Client: The target is an OB-fold nucleic acid binding protein (tRNA/helicase-type) from Thermoproteota.

Target sequence: MSESVTKIINLKPGMENINTAVRVLEALGTRTIDTKAGTRTLGEYIVGDDTGRVKLVVWGSKAGSLASGDVVEIRNAWVTVFKGEVQLNAGKNSSIEKLSDDAVPPADAIPDESPKAEGGAMPPRRPRSGGRFGGRGRGRGYR

Starting binder: SSEEEEYEEAAYLIRYVRRLGRERGISPEDVQYIIQMVIGMVRNGISPEEIEDIIDYLIEEILNQ

This is the structural model for those sequences.
């Protein structure tokens, strides 16, 4: 019995110990980093579920093992924010295990929605006033 | 305790990131990104020596964009 699965659209900055089930939509490449302890590999991917898409960074020996179309459960992942975008990370203490192909929708059924890096949809404090000078919808429609 | 050891390792690495960020002109937003990666890597048992090398890599990646 698996623990609860976090949906991609609900990923928020600061989340850790995330379990999620996703389809690999795109493999963006792998890179090798030379460290004093040897080489370390990272892989970059776009992954998704029935709620949205997110960039995934995989660190370590599993970094090159994922391919477009793979359906996997990732356990013990964590979130970072880069240039205003939420990213999911899996590392040495994460697990990535293959699931059946029907555990996650096909790529063409996965929404183009992505999780928000901040409370971007959330209105801030309040009011203000508005667009007297800039008079229009240039500001954020929040609040 | 091991929680205190993780804290000390993270604190050292965070100071390292902030120093390099000032030296290399990395934006505060990018510095924060690297700090978040450091915290995750420390919690994942990656050694401080290895994390320093990964920090250097991340800074170079940011500067080459």
């Amino acid at each position: 019995m698996s623990e609860s699965v976090t949906k991609i659209i609900n990923l928020k900055p600061g989340m850790e110990n995330i379990n999620t089930a996703v389809r690999v939509l795109e493999a963006l490449g792998t890179r090798t980093i030379d460290t004093k302890a040897g080489t370390r590999t990272l892989g970059e991917y776009i992954v998704g579920d029935d709620t949205g898409r997110v960039k995934l960074v995989v660190w370590g020996s599993k970094a090159g093992s994922l391919a477009s179309g793979d359906v996997v459960e990732i356990r013990n992942a964590w979130v970072t924010v880069f240039k205003g975008e939420v990213q999911l990370n899996a590392g040495k203490n994460s697990s990535i295990e293959k699931l059946s192909d029907d555990a996650v929708p096909p790529a063409d059924a996965i929404p183009d929605e992505s999780p928000k890096a901040e409370g971007g949809a959330m209105p801030p404090r309040r009011p203000r006033s508005g667009g007297r000078f800039g008079g229009r919808g240039r500001g954020r429609g929040y609040r | 305790s091991s929680e205190e050891e993780e804290y000390e390792e993270a604190a050292y690495l965070i100071r390292y990131v902030r120093r390099l960020g000032r030296e290399r002109g990395i934006s505060p937003e990018d510095v924060q990104y690297i700090i978040q990666m450091v915290i995750g890597m420390v919690r994942n048992g990656i050694s401080p020596e290895e994390i320093e090398d990964i920090i250097d890599y991340l800074i170079e990646e940011i500067l080459n964009q």

Consultant: All structures and binding effects here are computed predictions, not measurements.

Client: Assuming the binder is built with E29->S + Y33->D, does it beat the starting design?

Consultant: Yes, it is predicted to, and it becomes the best design so far. Binder position 29, in helix 2, has no lasting target contact either way. The Y33 ring lies across target T80, V81 and F82, whereas the smaller D33 meets only V81. The binder shifts: its M37 moves from target W59 to F82, its M41 reaches W59, and its G45 backbone hydrogen-bonds to target K92, although its Q36 loses its hold on target T80 and V81. Removing the ring may allow this reseating, but neither mutation is tested alone.

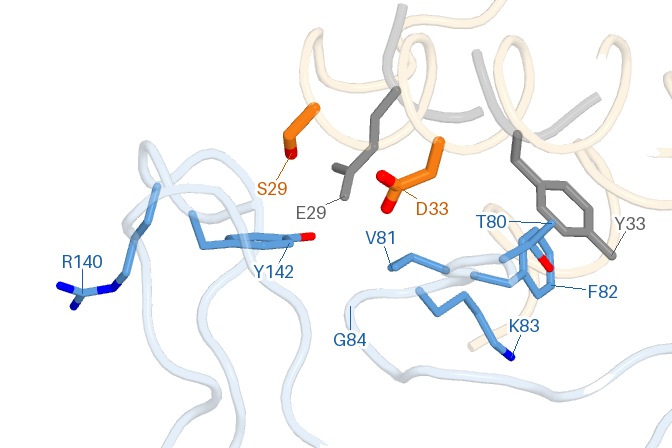
Binder E29->S + Y33->D, with old side chains gray, new ones orange, and target residues including T80, V81 and F82 blue. Each close-up shows one of several predicted models, with close polar atoms joined by dashes; the text goes by what most predictions agree on, which may be fewer bonds.

Client: In which direction does D53->N + E61->D push binding from there?

Consultant: Sharply downward, in the prediction. In helix 3 of the best design so far, D53 forms a salt bridge with target K36 and a hydrogen bond to its backbone, while binder E61 pairs with target R31. Asparagine removes a charge and aspartate shortens a reach, which could weaken both pairings, but the variant has no reliable placement to confirm that.

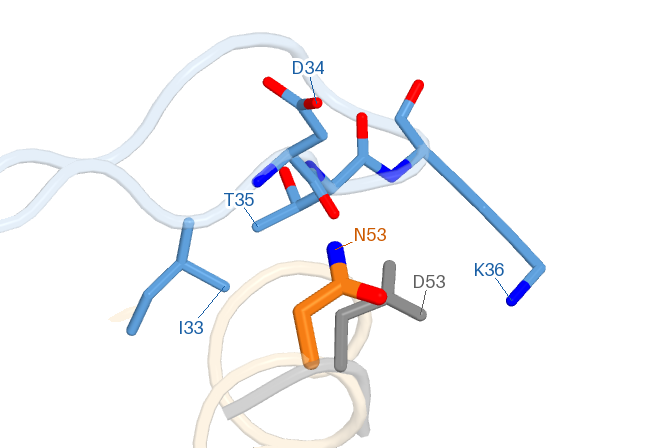
D53->N near target T35 and K36, with the variant laid onto the earlier pose.

Client: In your opinion, does N44->H + Y57->W push affinity up or down?

Consultant: Predicted affinity goes down. Binder H44 keeps the contact with target W78 and adds a hydrogen bond to target E16. Binder W57 still rests against target R31 and I33 and also reaches L42, but lacks tyrosine's hydrogen bond to R31. That loss may outweigh the gains, though either mutation could be responsible.

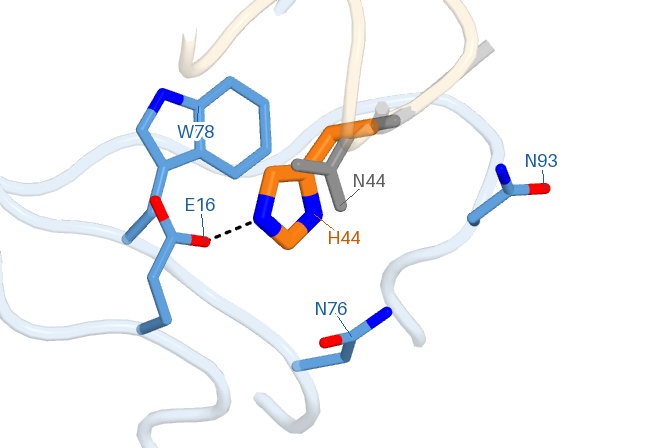
N44->H with target E16, W78 and N93.

Client: Identify the impact of Q36->Y + D53->N on binding strength.

Consultant: Computed binding strength decreases greatly. Binder Q36 only grazes target T80, so it has little to lose, although a tyrosine might crowd that spot. Neutralising binder D53 again removes the charge that pairs with target K36. With no dependable bound structure, both explanations remain inferences.

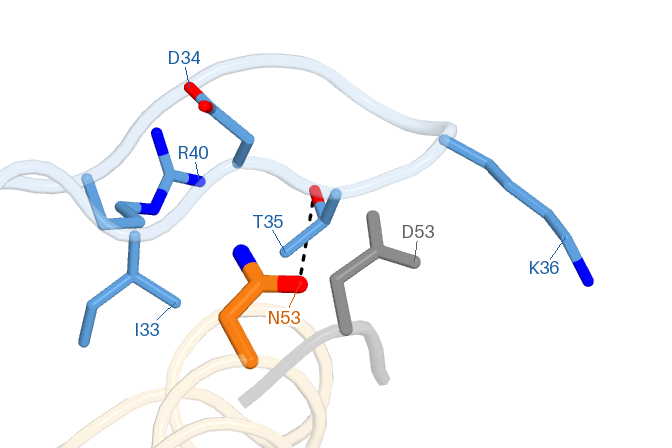
D53->N with target T35, K36 and R40.

Client: Is complex formation favoured or disfavoured by Q36->K + E61->D?

Consultant: Strongly disfavoured, as modelled. Binder K36 finds no stable partner. Binder D61 keeps the salt bridge to target R31 but loses glutamate's contact with target F82. The binder also shifts, pulling its M41 and I46 off target W59 and its G45 away from target K92. Preserving the charge at 61 is apparently not enough in this combination.

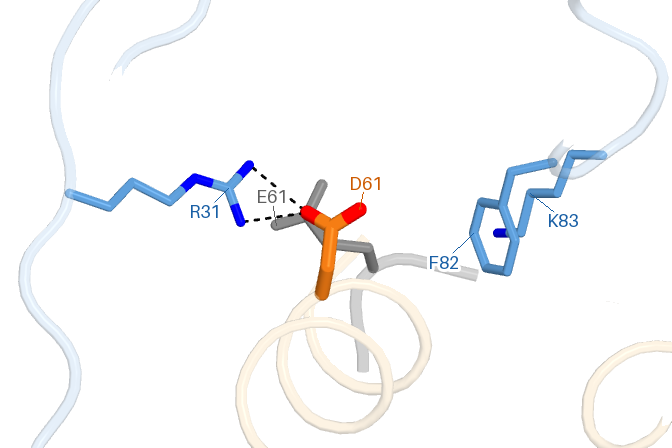
E61->D with target R31, F82 and K83.

Client: Does Y57->E + I62->N represent an improvement in binding?

Consultant: No, a large predicted regression. Binder Y57 lies against target R31 and I33, and binder I62 against target F82 and K83. Glutamate could in principle pair with the arginine, but both mutations strip nonpolar surface from helix 3. That is a plausible cause, although the variant cannot be placed with confidence.

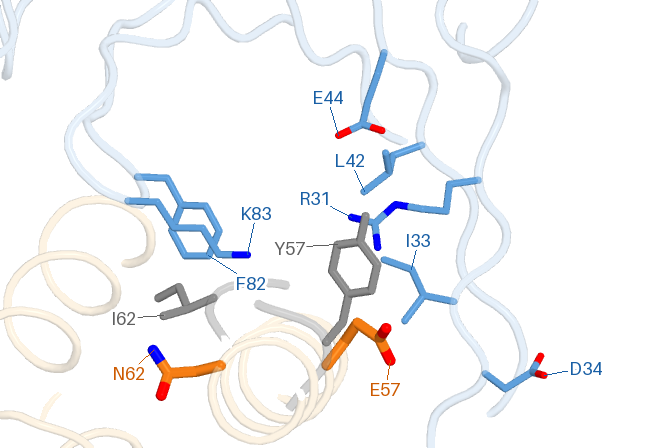
Y57->E + I62->N with target R31, I33, F82 and K83.

Client: Assuming E50->H + Y57->A is built, does it beat the best design so far?

Consultant: Probably not; it is expected to fall far short. Binder E50 touches target T35 and forms a salt bridge with target R40, which histidine cannot reproduce. Alanine at binder 57 has neither the ring nor the hydroxyl that tyrosine offers target R31. The new binding position is uncertain, and the two losses cannot be separated.

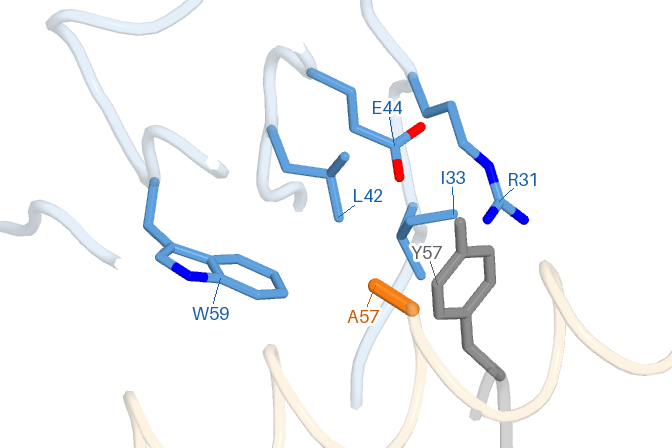
Y57->A with target R31, I33 and L42.

Client: Which way does N44->Q + E50->Y move binding?

Consultant: Steeply downward, by the prediction. Binder N44 sits against target W78, where a longer amide may fit less well. Tyrosine at binder 50 puts a bulky, uncharged ring in place of the acid facing target R40. No trustworthy complex emerges, but this design and the previous one both give up that charge pair.

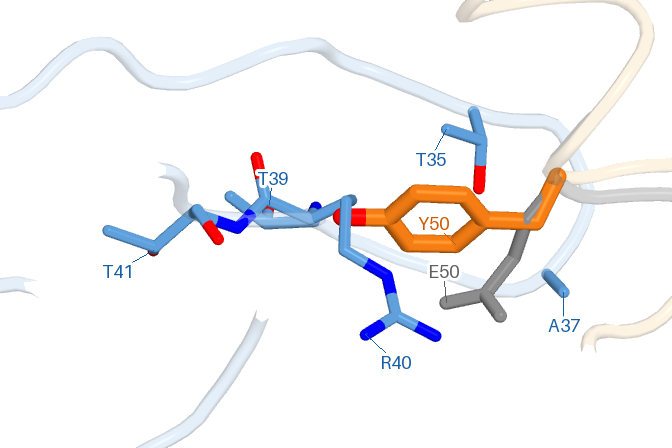
E50->Y near target T35, A37 and R40, with the variant laid onto the earlier pose.

Client: What is your view on M41->G + D53->N: affinity up or down?

Consultant: Far down, as computed. Glycine removes the binder side chain resting on target W59 and only brushes target W78; it may also loosen helix 2. Binder N53 still touches target T35 but loses both the salt bridge and the backbone hydrogen bond to target K36. The binder shifts, and its E50 no longer pairs with target R40.

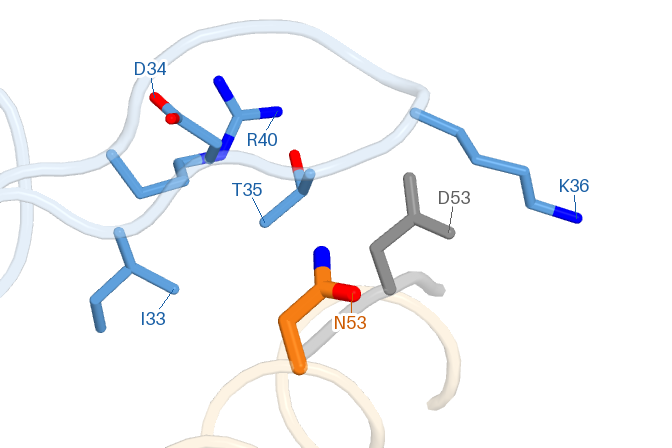
D53->N with target D34, T35, K36 and R40.

Client: What impact does G45->Y + L58->I have on binding strength?

Consultant: Predicted strength decreases a great deal. Binder G45, in the loop between helices 2 and 3, hydrogen-bonds through its backbone to target K92, and glycine permits turns that tyrosine finds difficult. Binder L58 meets target F82, where isoleucine's different branching might fit poorly. These are only possibilities, since the variant's placement is unresolved.

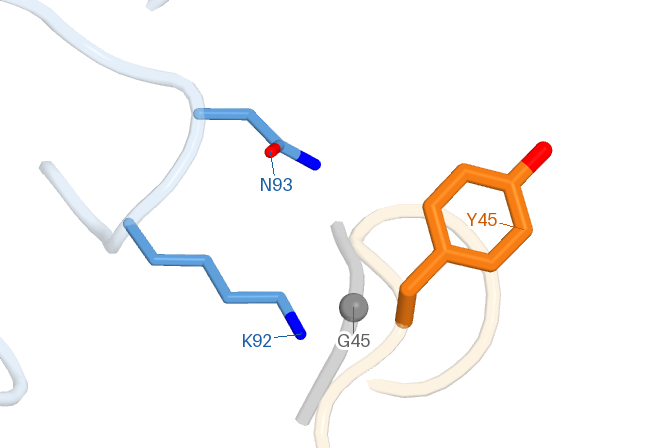
G45->Y near target K92 and N93, with the variant laid onto the earlier pose.

Client: Is complex formation favoured by D53->H + I62->M, or disfavoured?

Consultant: Heavily disfavoured, in the prediction. Binder H53 touches target T35 and K36 and keeps the hydrogen bond to the K36 backbone, but the salt bridge is gone. Binder M62 retains target F82 while losing K83. This suggests that the charge at 53 matters beyond hydrogen bonding, although the methionine may share the blame.

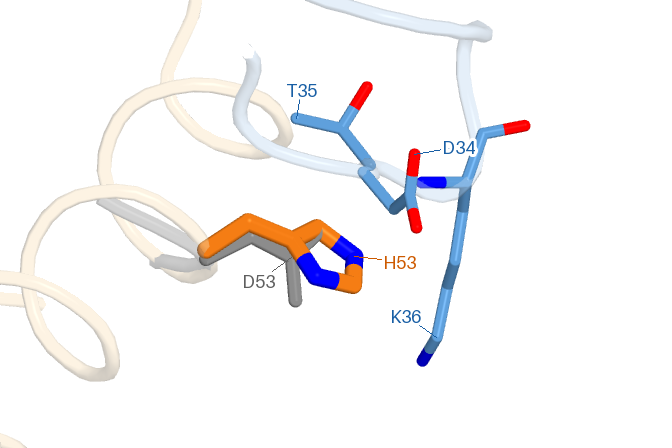
D53->H near target D34, T35 and K36, with the old binder laid onto the new pose.

Client: Is D30->E + E61->G an improvement in binding?

Consultant: No, the modelled result is a severe regression. Binder D30 scarcely reaches target K83, and glutamate preserves its charge. Glycine at binder 61 seems the likelier cause, since it deletes the side chain that meets target R31 and F82 and tends to destabilise helices. There is no reliable structure to check this against.

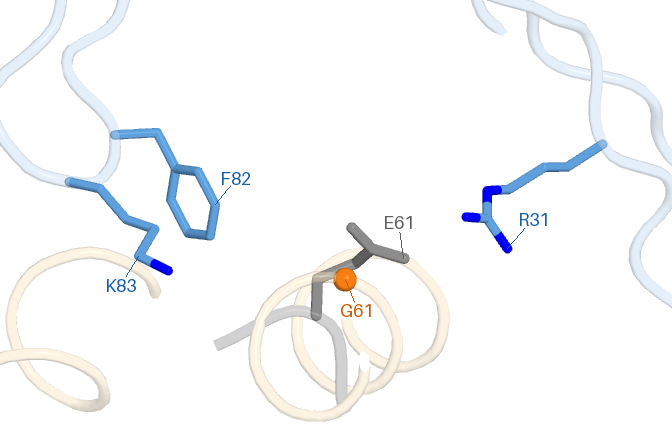
E61->G with target R31, F82 and K83.

Client: If S29->A + D53->A is built, does it outdo the best design so far?

Consultant: Probably not; it is predicted to fall short. Binder position 29 stays off the target. Binder A53 keeps touching target T35 but gives up the polar bonds to target K36. Elsewhere, binder N44 gains a backbone hydrogen bond to target N93 and binder I46 reaches target W78, which may explain why the drop is milder than in the other designs that replace D53.

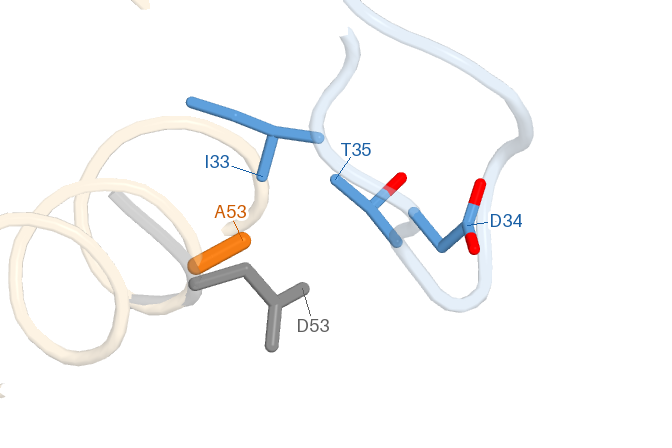
D53->A near target I33, D34 and T35, with the old binder laid onto the new pose.

Client: In which direction does Q32->Y + M37->N push binding?

Consultant: Upward, as predicted, so both mutations join E29->S + Y33->D in the best design so far. Binder position 32 makes no persistent contact before or after. Binder M37 lies against target T80 and F82; N37 gives up F82 but stays against T80, and hydrogen-bonds to both T80 and the backbone of target V81. A small amide seems well suited to the polar groups of this strand, though a contribution from binder Y32 cannot be excluded.

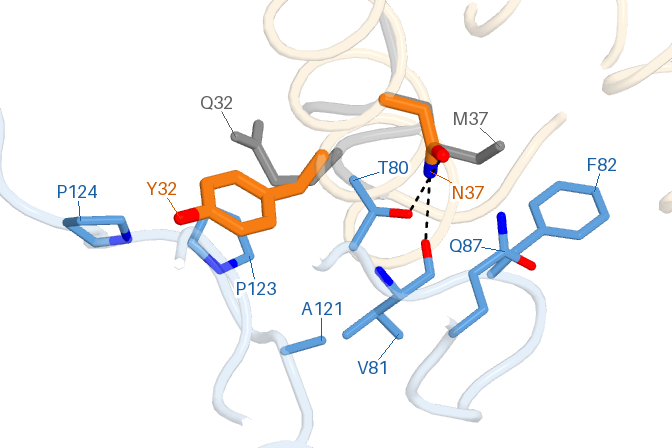
Q32->Y + M37->N with target T80, V81, F82 and Q87.

Client: Do you expect E50->D + Q65->K to push affinity up or down?

Consultant: Expected affinity goes down. The shorter binder D50 keeps its salt bridge to target R40 but loses target T35. At the binder's C-terminus, Q65 touches target K83, whereas K65 has no settled contact, perhaps because like charges repel. Binder M41 also comes off target W59.

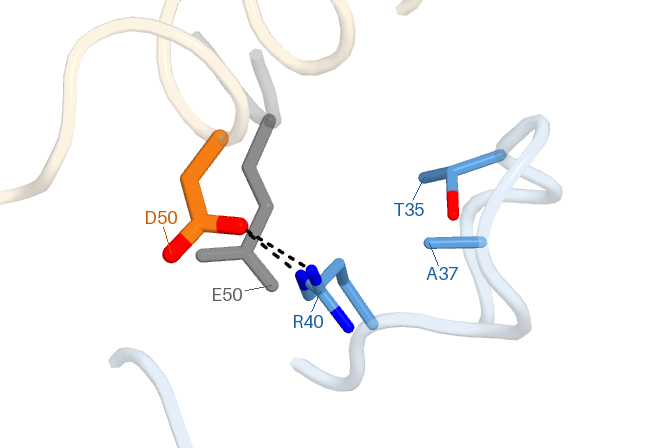
E50->D with target T35, A37 and R40.

Client: Identify the effect of N37->D + L58->M on binding strength.

Consultant: Modelled binding strength decreases. Binder D37 still bonds to the backbone of target V81 but loses the hydrogen bond to target T80, possibly because aspartate lacks the amide's donor group. Binder M58 only skims target F82, where leucine sits more closely. The binder shifts, and its M41 trades target W59 for W78 and T80, while its G45 loses target K92.

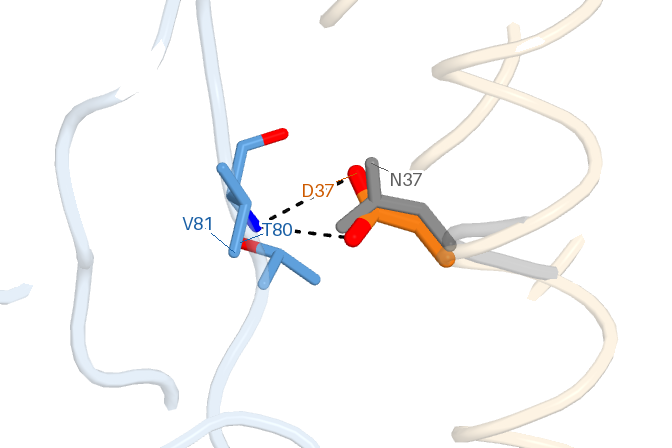
N37->D near target T80 and V81, with the old binder laid onto the new pose.

Client: Is complex formation favoured or disfavoured by D30->A + M41->L?

Consultant: Favoured, according to the prediction, and both mutations are kept. Binder A30 gives up a marginal contact with target K83, and binder L41 rests on target W59 as methionine does. Binder E50 gains target A37, while binder I62 loses target K83. These contacts do not clearly explain the gain. Leucine may offer the tryptophan a less flexible partner, and alanine may steady helix 2.

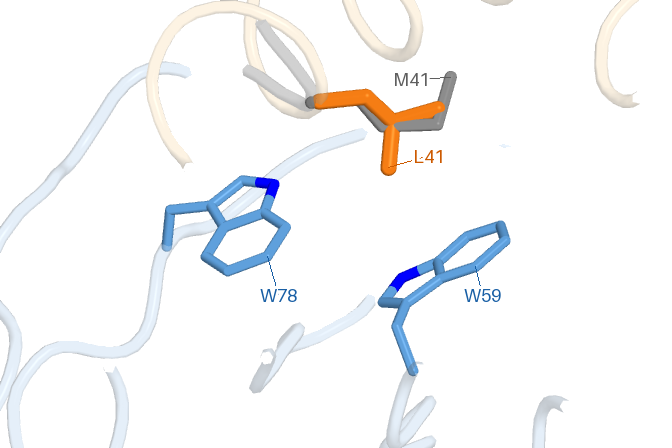
M41->L with target W59 and W78.

Client: Which design is best overall?

Consultant: The one carrying E29->S + D30->A + Q32->Y + Y33->D + M37->N + M41->L. It is predicted to bind far better than the starting design, with a confidently modelled interface.

Final binder: SSEEEEYEEAAYLIRYVRRLGRERGISPSAVYDIIQNVIGLVRNGISPEEIEDIIDYLIEEILNQ

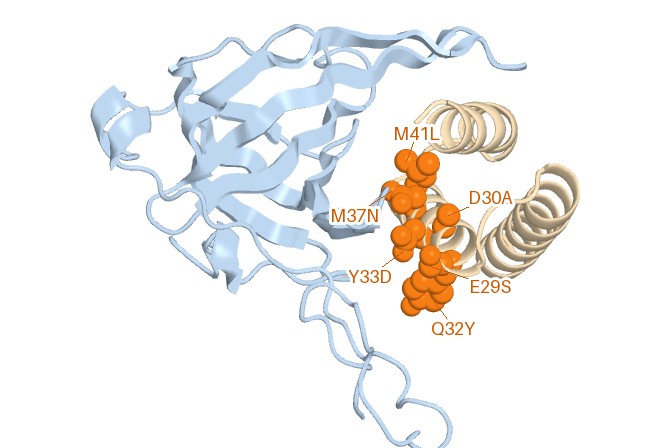
The final complex, with the target pale blue, the binder pale orange, and side chains that differ from the start as orange spheres.

Client: What does this target want from a binder?

Consultant: The predictions favour acids along binder helix 3 facing the target's basic residues: E50 for target R40, E52 and D53 for target K36, and E61 for target R31 and K83. Between them they favour nonpolar surface, with binder I54 on target W59, and binder L58 and I62 on target F82. Binder Y57 does both polar and nonpolar work, hydrogen-bonding to target R31 while covering I33 and L42.

On binder helix 2, they favour a small residue such as D33 beside target V81, an amide at 37 for target T80 and the V81 backbone, and leucine at 41 on target W59. Binder R43 pairs with target E16 and binder N44 meets target W78, while in the following loop G45 and I46 reach target K92 and W59.

They argue against neutralising or shortening the acids at binder 50 and 61, removing the charge at 53, replacing Y57, putting glycine into the contact helices, or adding bulk at G45. Because the mutations all come in pairs, each single-position preference remains an inference.